A nanobody against the helical face of acylphosphatase

The surface this nanobody covered on acylphosphatase was formed mainly by two helices, with loops and a strand near the C-terminus at its margins. It had a small nonpolar center bordered by tyrosines, a histidine and several charged side chains.

Target sequence: MERVTAVARGRVQGVGYRYYVSECAHATGIHGWVKNEPDGTVRIVAESSPAALDDFIRLAHARNDPVIRVDEITVEKGQATGEFHGFRVSW

Starting nanobody: QLQLVESGGGLVQAGGSLRLSCTASGSTGSMGWFRQGPGKEREFVAVIFARNGDTYYVDSVKGRFTISRDNAKNTLYLQMNSLKSEDTAVYYCAAIVRLPDDVYTYWGKGTRVTVSS

Structure prediction before any mutation:
């Protein structure tokens, strides 16, 4: 069980990206949250196995989306706390 | 409100095959299968994404299980081949639904699969 804190940059606010990320998390069993940041980025905190987190981050790039454009995702890994029991779109 | 009805579970010998079905009562987004073995937590098995039809599997079932979907029948399938005793579990259908306030997972009641030696 690991924790990932990720920051997505690009055309990621106002385009449905937070809901797309939440769908990816629900589909792969990832727990955590996603929110918009004031600087125009989107922050993701996720906990799961390393393999599931790798798949989740790959999905979070939203490749081939006509509206969402993710230019970069910066990922920091850490120790999981086990505090999350679902995945939420946060403010 | 959204209801998911699984079928196709049963008793099968190791090495055998089984096909699970899940019919949804309404519109869904992505759909998947999870399972819960005896004394274990529910775990991800497979998902098929609505946006592009991509599929993903947990490593332990890759090459043996195939997820598919018939949108006209609103039905999700899991073809399980080369079954092993460790595949014994209650299999749950999951539908991922986007609502205005958040994304939610809806669960079926499950269908039991028992793999005997």
């Amino acid at each position: 069980m690991e924790r990932v804190t990720a920051v997505a940059r690009g055309r990621v606010q106002g385009v449905g990206y937070r809901y797309y990320v939440s769908e990816c998390a629900h589909a792969t069993g990832i727990h955590g949250w996603v929110k918009n940041e004031p600087d125009g980025t989107v922050r993701i905190v996720a906990e799961s196995s390393p393999a599931a987190l790798d798949d989740f981050i790959r999905l979070a790039h939203a490749r081939n989306d006509p509206v969402i454009r993710v230019d970069e995702i910066t990922v920091e890994k850490g120790q999981a706390t086990g505090e999350f029991h679902g995945f939420r779109v946060s403010w | 409100q959204l209801q998911l009805v699984e079928s196709g579970g049963g008793l099968v010998q190791a090495g055998g095959s089984l096909r699970l079905s899940c019919t949804a009562s309404g519109s869904t987004g992505s759909m998947g299968w999870f399972r819960q073995g005896p004394g274990k937590e529910r775990e991800f098995v497979a998902v098929i994404f609505a946006r592009n039809g991509d599929t993903y599997y947990v490593d332990s079932v890759k090459g043996r299980f195939t997820i598919s979907r018939d949108n006209a029948k609103n039905t999700l399938y899991l073809q399980m081949n080369s079954l092993k005793s460790e595949d014994t579990a209650v299999y749950y259908c999951a539908a991922i639904v986007r609502l205005p306030d958040d994304v939610y997972t809806y669960w079926g009641k499950g269908t039991r699969v028992t793999v005997s030696s």

All structures and outcomes here were computed from a model, and none was measured. Numbering is sequential along each chain and follows no antibody scheme.

At the start, the nanobody's V47, F49 and I96 gathered around target A27, while framework residues F34 and F44 lay against target G29 and T28. R51, in CDR2, formed a salt bridge with target D65, and CDR3 ran along the target helix from Y19 to A27.

The first variant combined S30T in CDR1 with Y56W just beyond CDR2. S30 had touched and hydrogen-bonded to target E23, and Y56 had rested on target D55, R58 and L59, with a hydrogen bond to R58. With these mutations, the modelled complex seemed more tightly bound. T30 kept the serine's contacts, while W56 covered the same residues as the tyrosine but hydrogen-bonded to D55 instead. A broader ring whose NH can donate to a carboxylate plausibly suited this spot, although neither mutation was tested alone. The pair became the current lead.

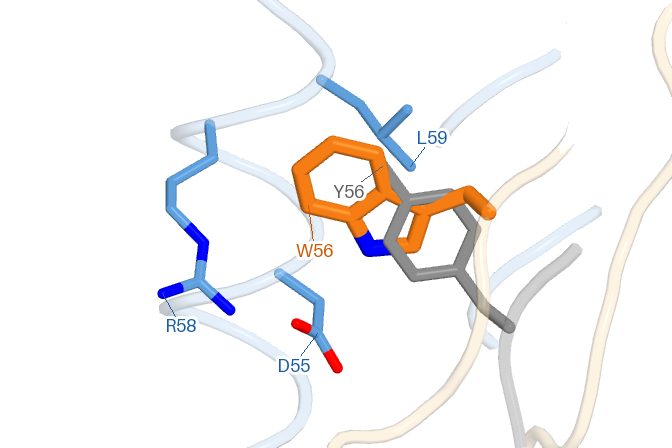
Y56W beside target D55, R58 and L59, with the old side chain in gray, the new one in orange and target residues in blue. Each close-up shows one of several predicted models, with close polar atoms joined by dashes; the discussion ignores those that don't recur across predictions.

R98V and L99M changed neighbors in CDR3, where R98 had leaned on target Y19 and L99 had only grazed it. Predicted recognition of the target was intact. V98 still lay against Y19 and M99 remained marginal, which suggested that this contact did not need the arginine's charge. The current lead stayed as it was.

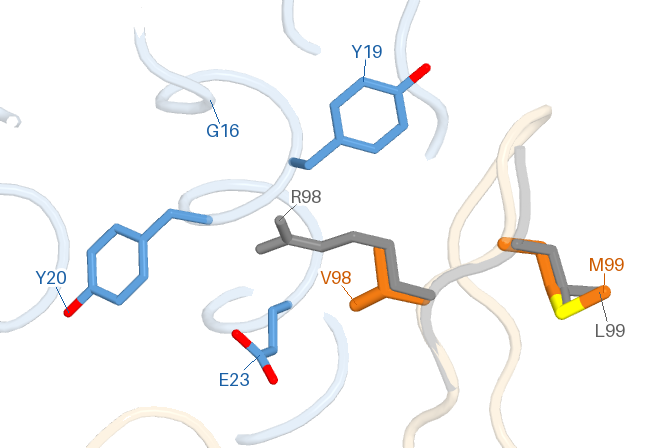
R98V and L99M with target G16, Y19, Y20 and E23.

D102G removed a CDR3 side chain that had hydrogen-bonded to the backbone of target V89. The computed result for binding was parity with the current lead. Glycine made no lasting contact, so the bond apparently contributed little in this design, or the added loop flexibility made up for it. D102 was retained.

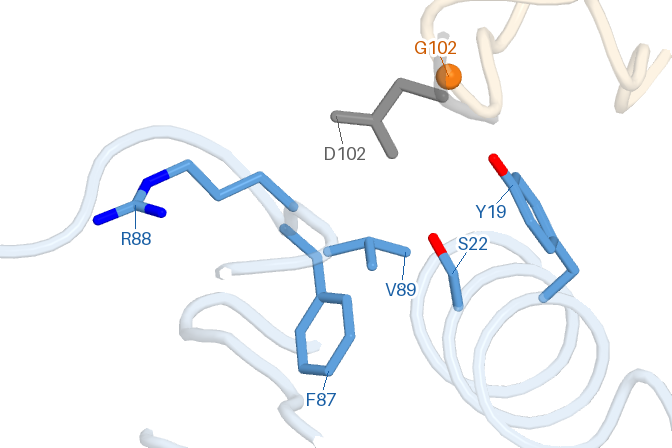
D102G with target Y19, S22, F87, R88 and V89.

F49E put a carboxylate in place of the CDR2 ring that lay on target E23, C24 and L59 in the current lead. Predicted affinity worsened. The nanobody settled in a different orientation, with E49 only brushing target G14, V15, G16 and Y19. A negative charge was probably hard to bury in a largely nonpolar site next to E23, and the mutation was dropped.

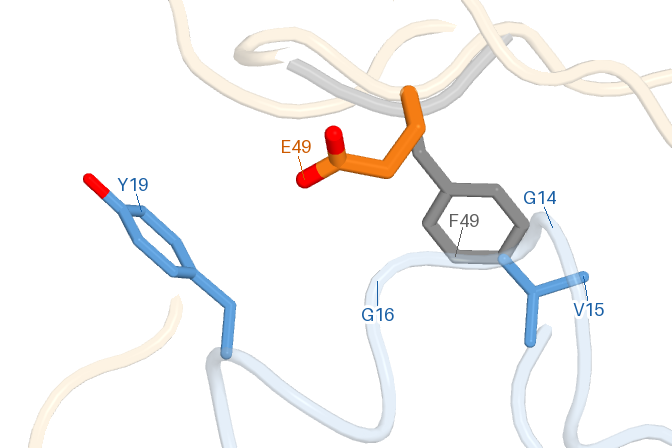
F49E with target G14, V15, G16 and Y19, the old binder laid onto the new pose.

T30K, F49K and R98V came together. T30 had hydrogen-bonded to target E23, F49 had covered target E23, C24 and L59, and R98 had touched target Y19. By the model's prediction, these mutations would severely compromise binding. No reliable bound arrangement emerged, and the variant was set aside. Since R98V had been tolerated earlier, the lysines were the likelier cause, even with the acidic E23 nearby, though their effects could not be separated.

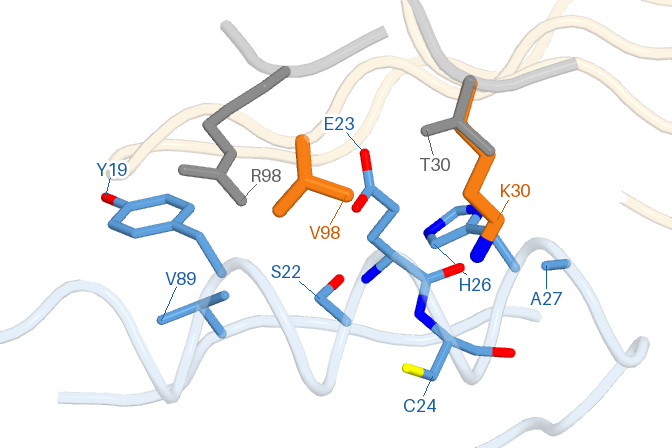
R98V and T30K, laid onto the earlier design's pose, with target Y19, S22, E23, C24, H26, A27 and V89.

Y104E replaced a CDR3 tyrosine that had only skimmed target H26. This variant was expected to bind about as well as the current lead. E104 was equally peripheral, while the nanobody's R98 gained a salt bridge to target E23 and its F49 traded contact with target E23 for Y20. These shifts brought no evident net benefit, and the variant was not adopted.

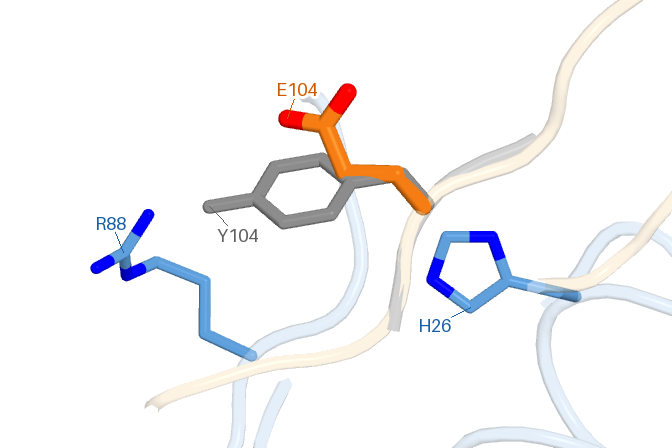
Y104E with target H26 and R88.

L99G, D101N and V103Y altered the middle of CDR3. L99 and D101 had scarcely reached target Y19, whereas V103 had sat against target S22 and H26, with a backbone hydrogen bond to H26. With all three mutations, the predicted complex seemed tighter. Y103 spread along the helix over target Y19, S22, E23 and H26, G99 had no persistent contact, and N101 stayed marginal. The nanobody's I96 no longer touched E23. The tyrosine's wider coverage was the most visible explanation, but a change in loop shape from the other mutations could also have helped. This became the current lead.

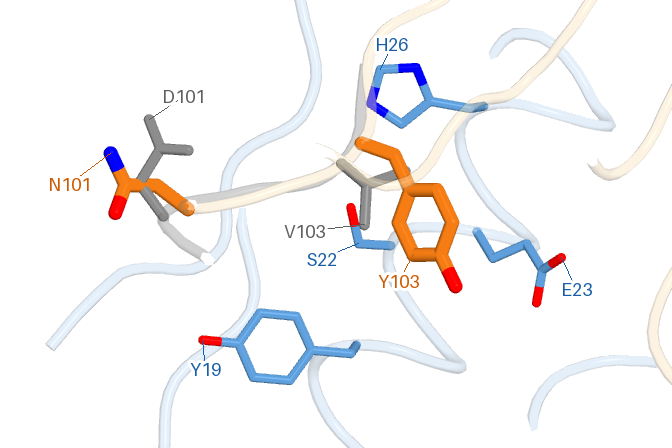
V103Y and D101N with target Y19, S22, E23 and H26.

W56E exchanged the indole that covered target D55, R58 and L59, and hydrogen-bonded to D55, for an acid. Predicted recognition was far poorer, and the model could not place the nanobody with confidence. Glutamate might in principle have paired with R58, but it offered little surface for L59 and would have brought a like charge toward D55. W56 stayed.

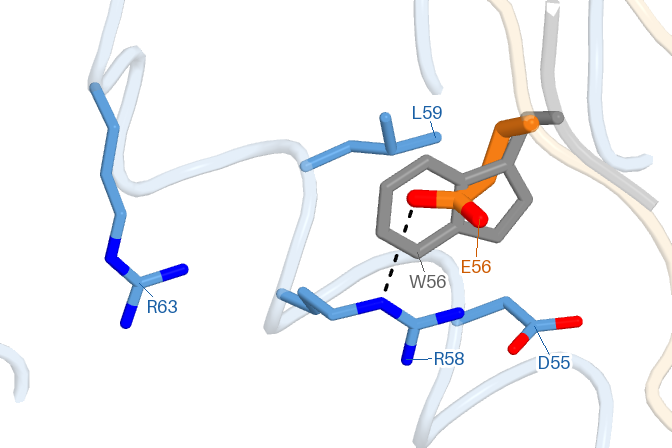
W56E with target D55, R58, L59 and R63.

I96T put a smaller, polar side chain near the start of CDR3, where isoleucine had pressed against target H26 and A27. The result was a large loss in computed binding relative to the current lead. There was no dependable complex to inspect, but threonine keeps isoleucine's branching, so the likely problem was less hydrocarbon and a hydroxyl in a nonpolar contact. The mutation was discarded.

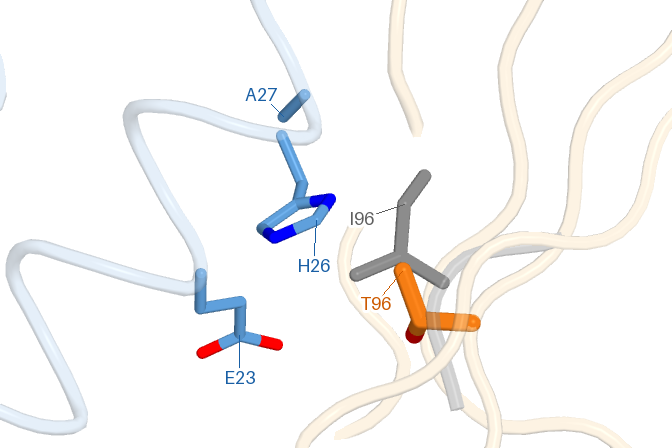
I96T, laid onto the earlier design's pose, with target E23, H26 and A27.

Another variant carried R51S, I96V and D102Q. R51 had lain on target Y20 and paired with D65, I96 had contacted target H26 and A27, and D102 had hydrogen-bonded to target S22 and the V89 backbone while also touching V89. Predicted affinity fell sharply, and no clear binding mode remained. Losing the salt bridge, trimming the isoleucine and disturbing the contacts at the strand could each have contributed. None of the three was kept.

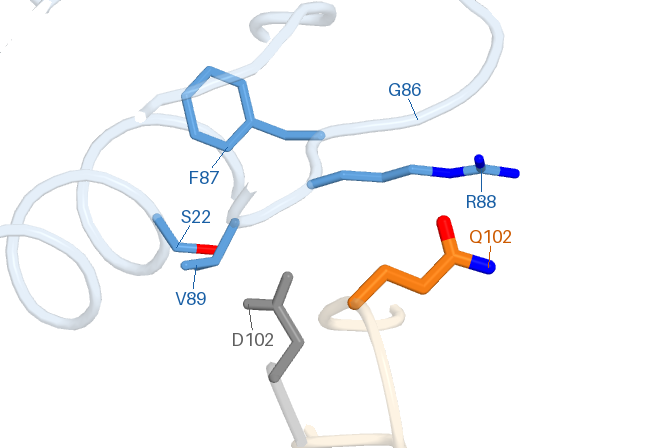
D102Q with target S22, G86, F87, R88 and V89.

F49Y and Y103N changed two aromatic positions at once. F49 now rested on target E23, A27 and L59, and Y103 on target Y19, S22, E23 and H26. Together, the model indicated, they would badly impair binding, and it found no convincing placement. An added hydroxyl may have fitted poorly at 49, and asparagine could hardly have covered the helix as tyrosine did, but either or both might have been responsible. The current lead was unchanged.

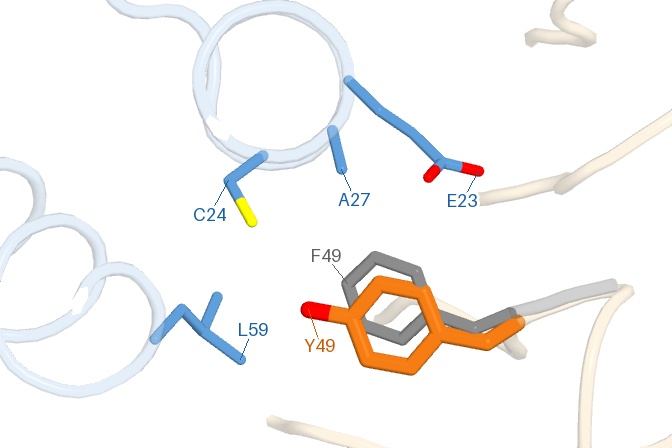
F49Y, laid onto the earlier design's pose, with target E23, C24, A27 and L59.

R51Y, on its own, replaced the arginine that touched target Y20 and formed the salt bridge to target D65. The variant was predicted to bind far less avidly than the current lead, and its position on the target was uncertain. Tyrosine could conceivably have stacked on Y20 but had no charge to offer D65, which pointed to a need for the arginine's charge and reach. R51 was retained.

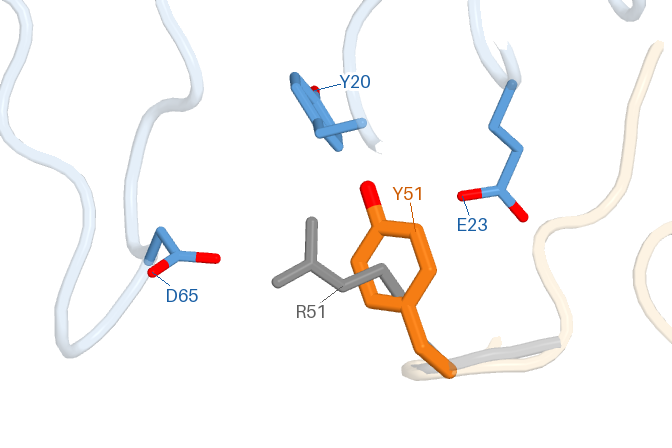
R51Y, laid onto the earlier design's pose, with target Y20, E23 and D65.

I96K introduced a long, charged side chain where isoleucine met target H26 and A27. With it, the modelled complex seemed much more loosely bound, and had no trustworthy geometry. Any attraction to target E23 presumably failed to repay the cost of burying a charge. This agreed with the threonine result in suggesting a snug nonpolar site, and I96 stayed.

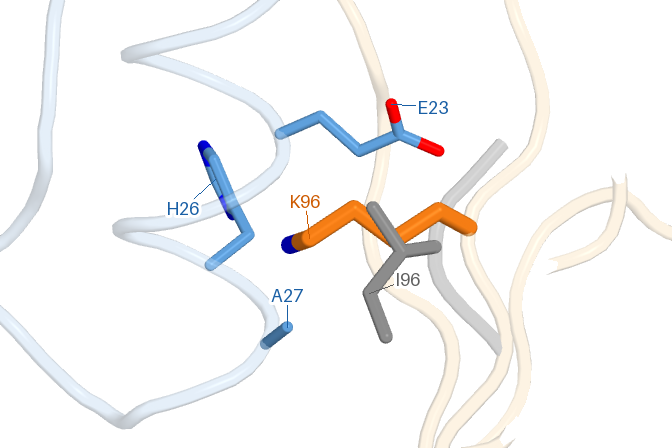
I96K, laid onto the earlier design's pose, with target E23, H26 and A27.

Y104E was then made in the lead that carried G99, N101 and Y103, where Y104 still only grazed target H26. In this variant, predicted recognition was better. E104 hardly touched H26 either, so the direct contacts did not explain the gain. Because the same mutation had been neutral before, its effect seemed to depend on the remodelled CDR3 around it. It joined the current lead.

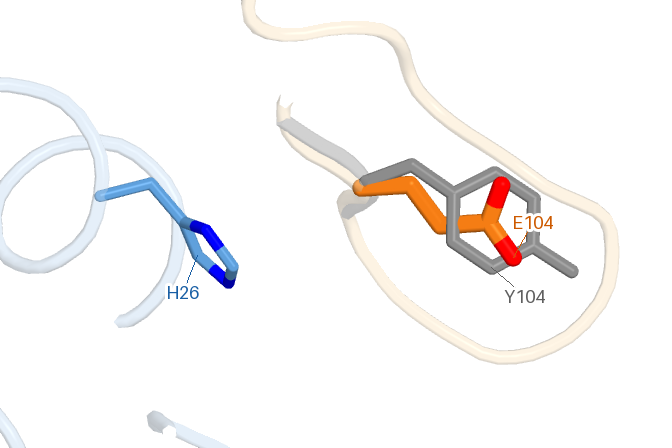
Y104E with target H26.

T30N, R98V and Y103M were tried as a set. T30 had hydrogen-bonded to target E23, R98 had touched target Y19, and Y103 had covered target Y19, S22, E23 and H26, with a backbone hydrogen bond to H26. Computed binding showed a large loss against the current lead, with no well-defined complex. Both variants that removed Y103 fared badly, which was consistent with a need for its ring in this loop, but both carried other mutations. The set was dropped.

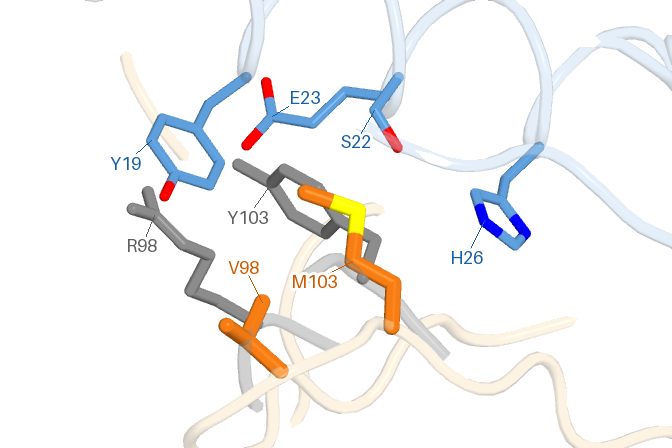
Y103M and R98V with target Y19, S22, E23 and H26.

D102T altered an aspartate that by now lay against target R88 and V89 and hydrogen-bonded to target S22 and the V89 backbone. Predicted affinity worsened. T102 kept the bond to S22 but lost the contacts with the strand. Glycine had been tolerated here when the aspartate was less engaged, so the position had probably become more important as CDR3 changed, although threonine's branched shape may also have fitted poorly. D102 was kept.

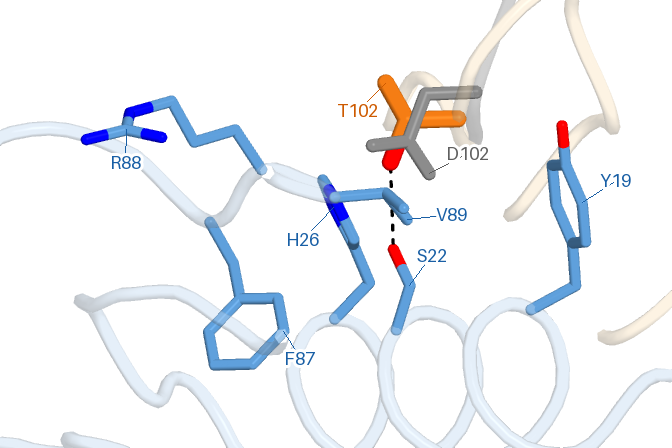
D102T with target Y19, S22, H26, F87, R88 and V89.

F49I substituted a branched aliphatic side chain for the ring lying on target E23, A27 and L59. According to the model, binding would probably be severely compromised. I49 made only glancing contact with target Y20, E23, C24, A27 and L59. Elsewhere in the nanobody, T30 gained packing against target E23 and R51 reached target I68 and hydrogen-bonded to the V15 backbone, but W56 lost its bond to target D55. Hydrophobicity alone appeared insufficient, with the ring's size and flatness probably needed to seat the interface. The mutation was not carried forward.

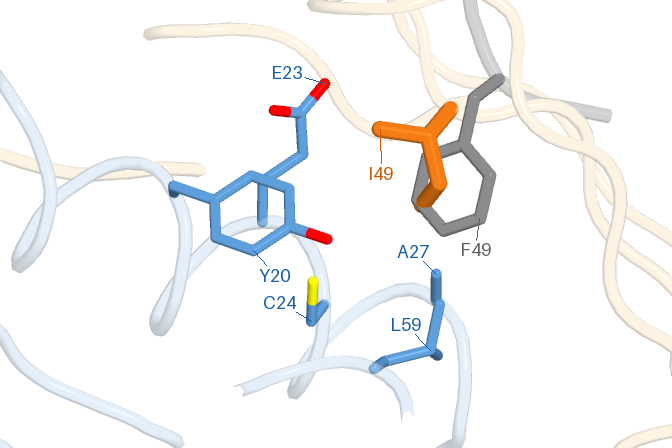
F49I with target Y20, E23, C24, A27 and L59.

The best design overall carried S30T, Y56W, L99G, D101N, V103Y and Y104E. It was predicted to bind far better than the starting nanobody, and its interface was modelled with confidence.

Final sequence: QLQLVESGGGLVQAGGSLRLSCTASGSTGTMGWFRQGPGKEREFVAVIFARNGDTWYVDSVKGRFTISRDNAKNTLYLQMNSLKSEDTAVYYCAAIVRGPNDYETYWGKGTRVTVSS

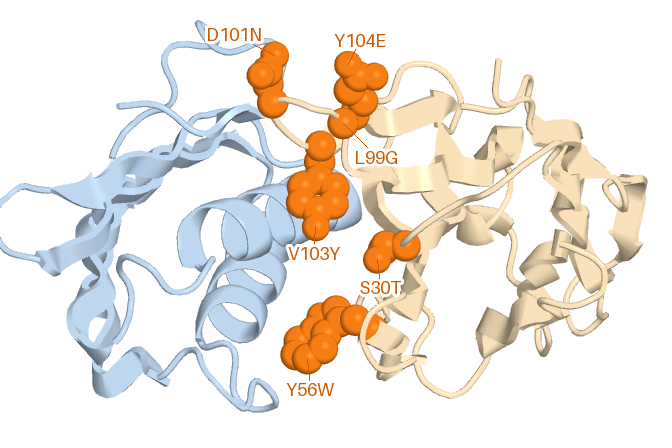
The whole final complex, with the target in pale blue, the binder in pale orange and the side chains that differ from the start as orange spheres.

The predictions favored a binder that covered target A27 and L59 with closely fitting nonpolar side chains: phenylalanine at 49 and isoleucine at 96, with F34, F44 and V47 alongside. Around that center, they favored tryptophan at 56 over target D55, R58 and L59, arginine at 51 against target Y20 and D65, and, in the final loop, aspartate at 102 reaching target S22 and V89. Tyrosine at 103 along the helix and threonine at 30 beside target E23 also belonged to the preferred design, though neither was tested alone. Binder positions 98, 99, 101 and 104 allowed more freedom, with glutamate at 104 helping only after the loop had changed. The predictions argued against charge or loss of the ring at 49, polar or charged residues at 96, an acid at 56, and giving up the positive charge at 51.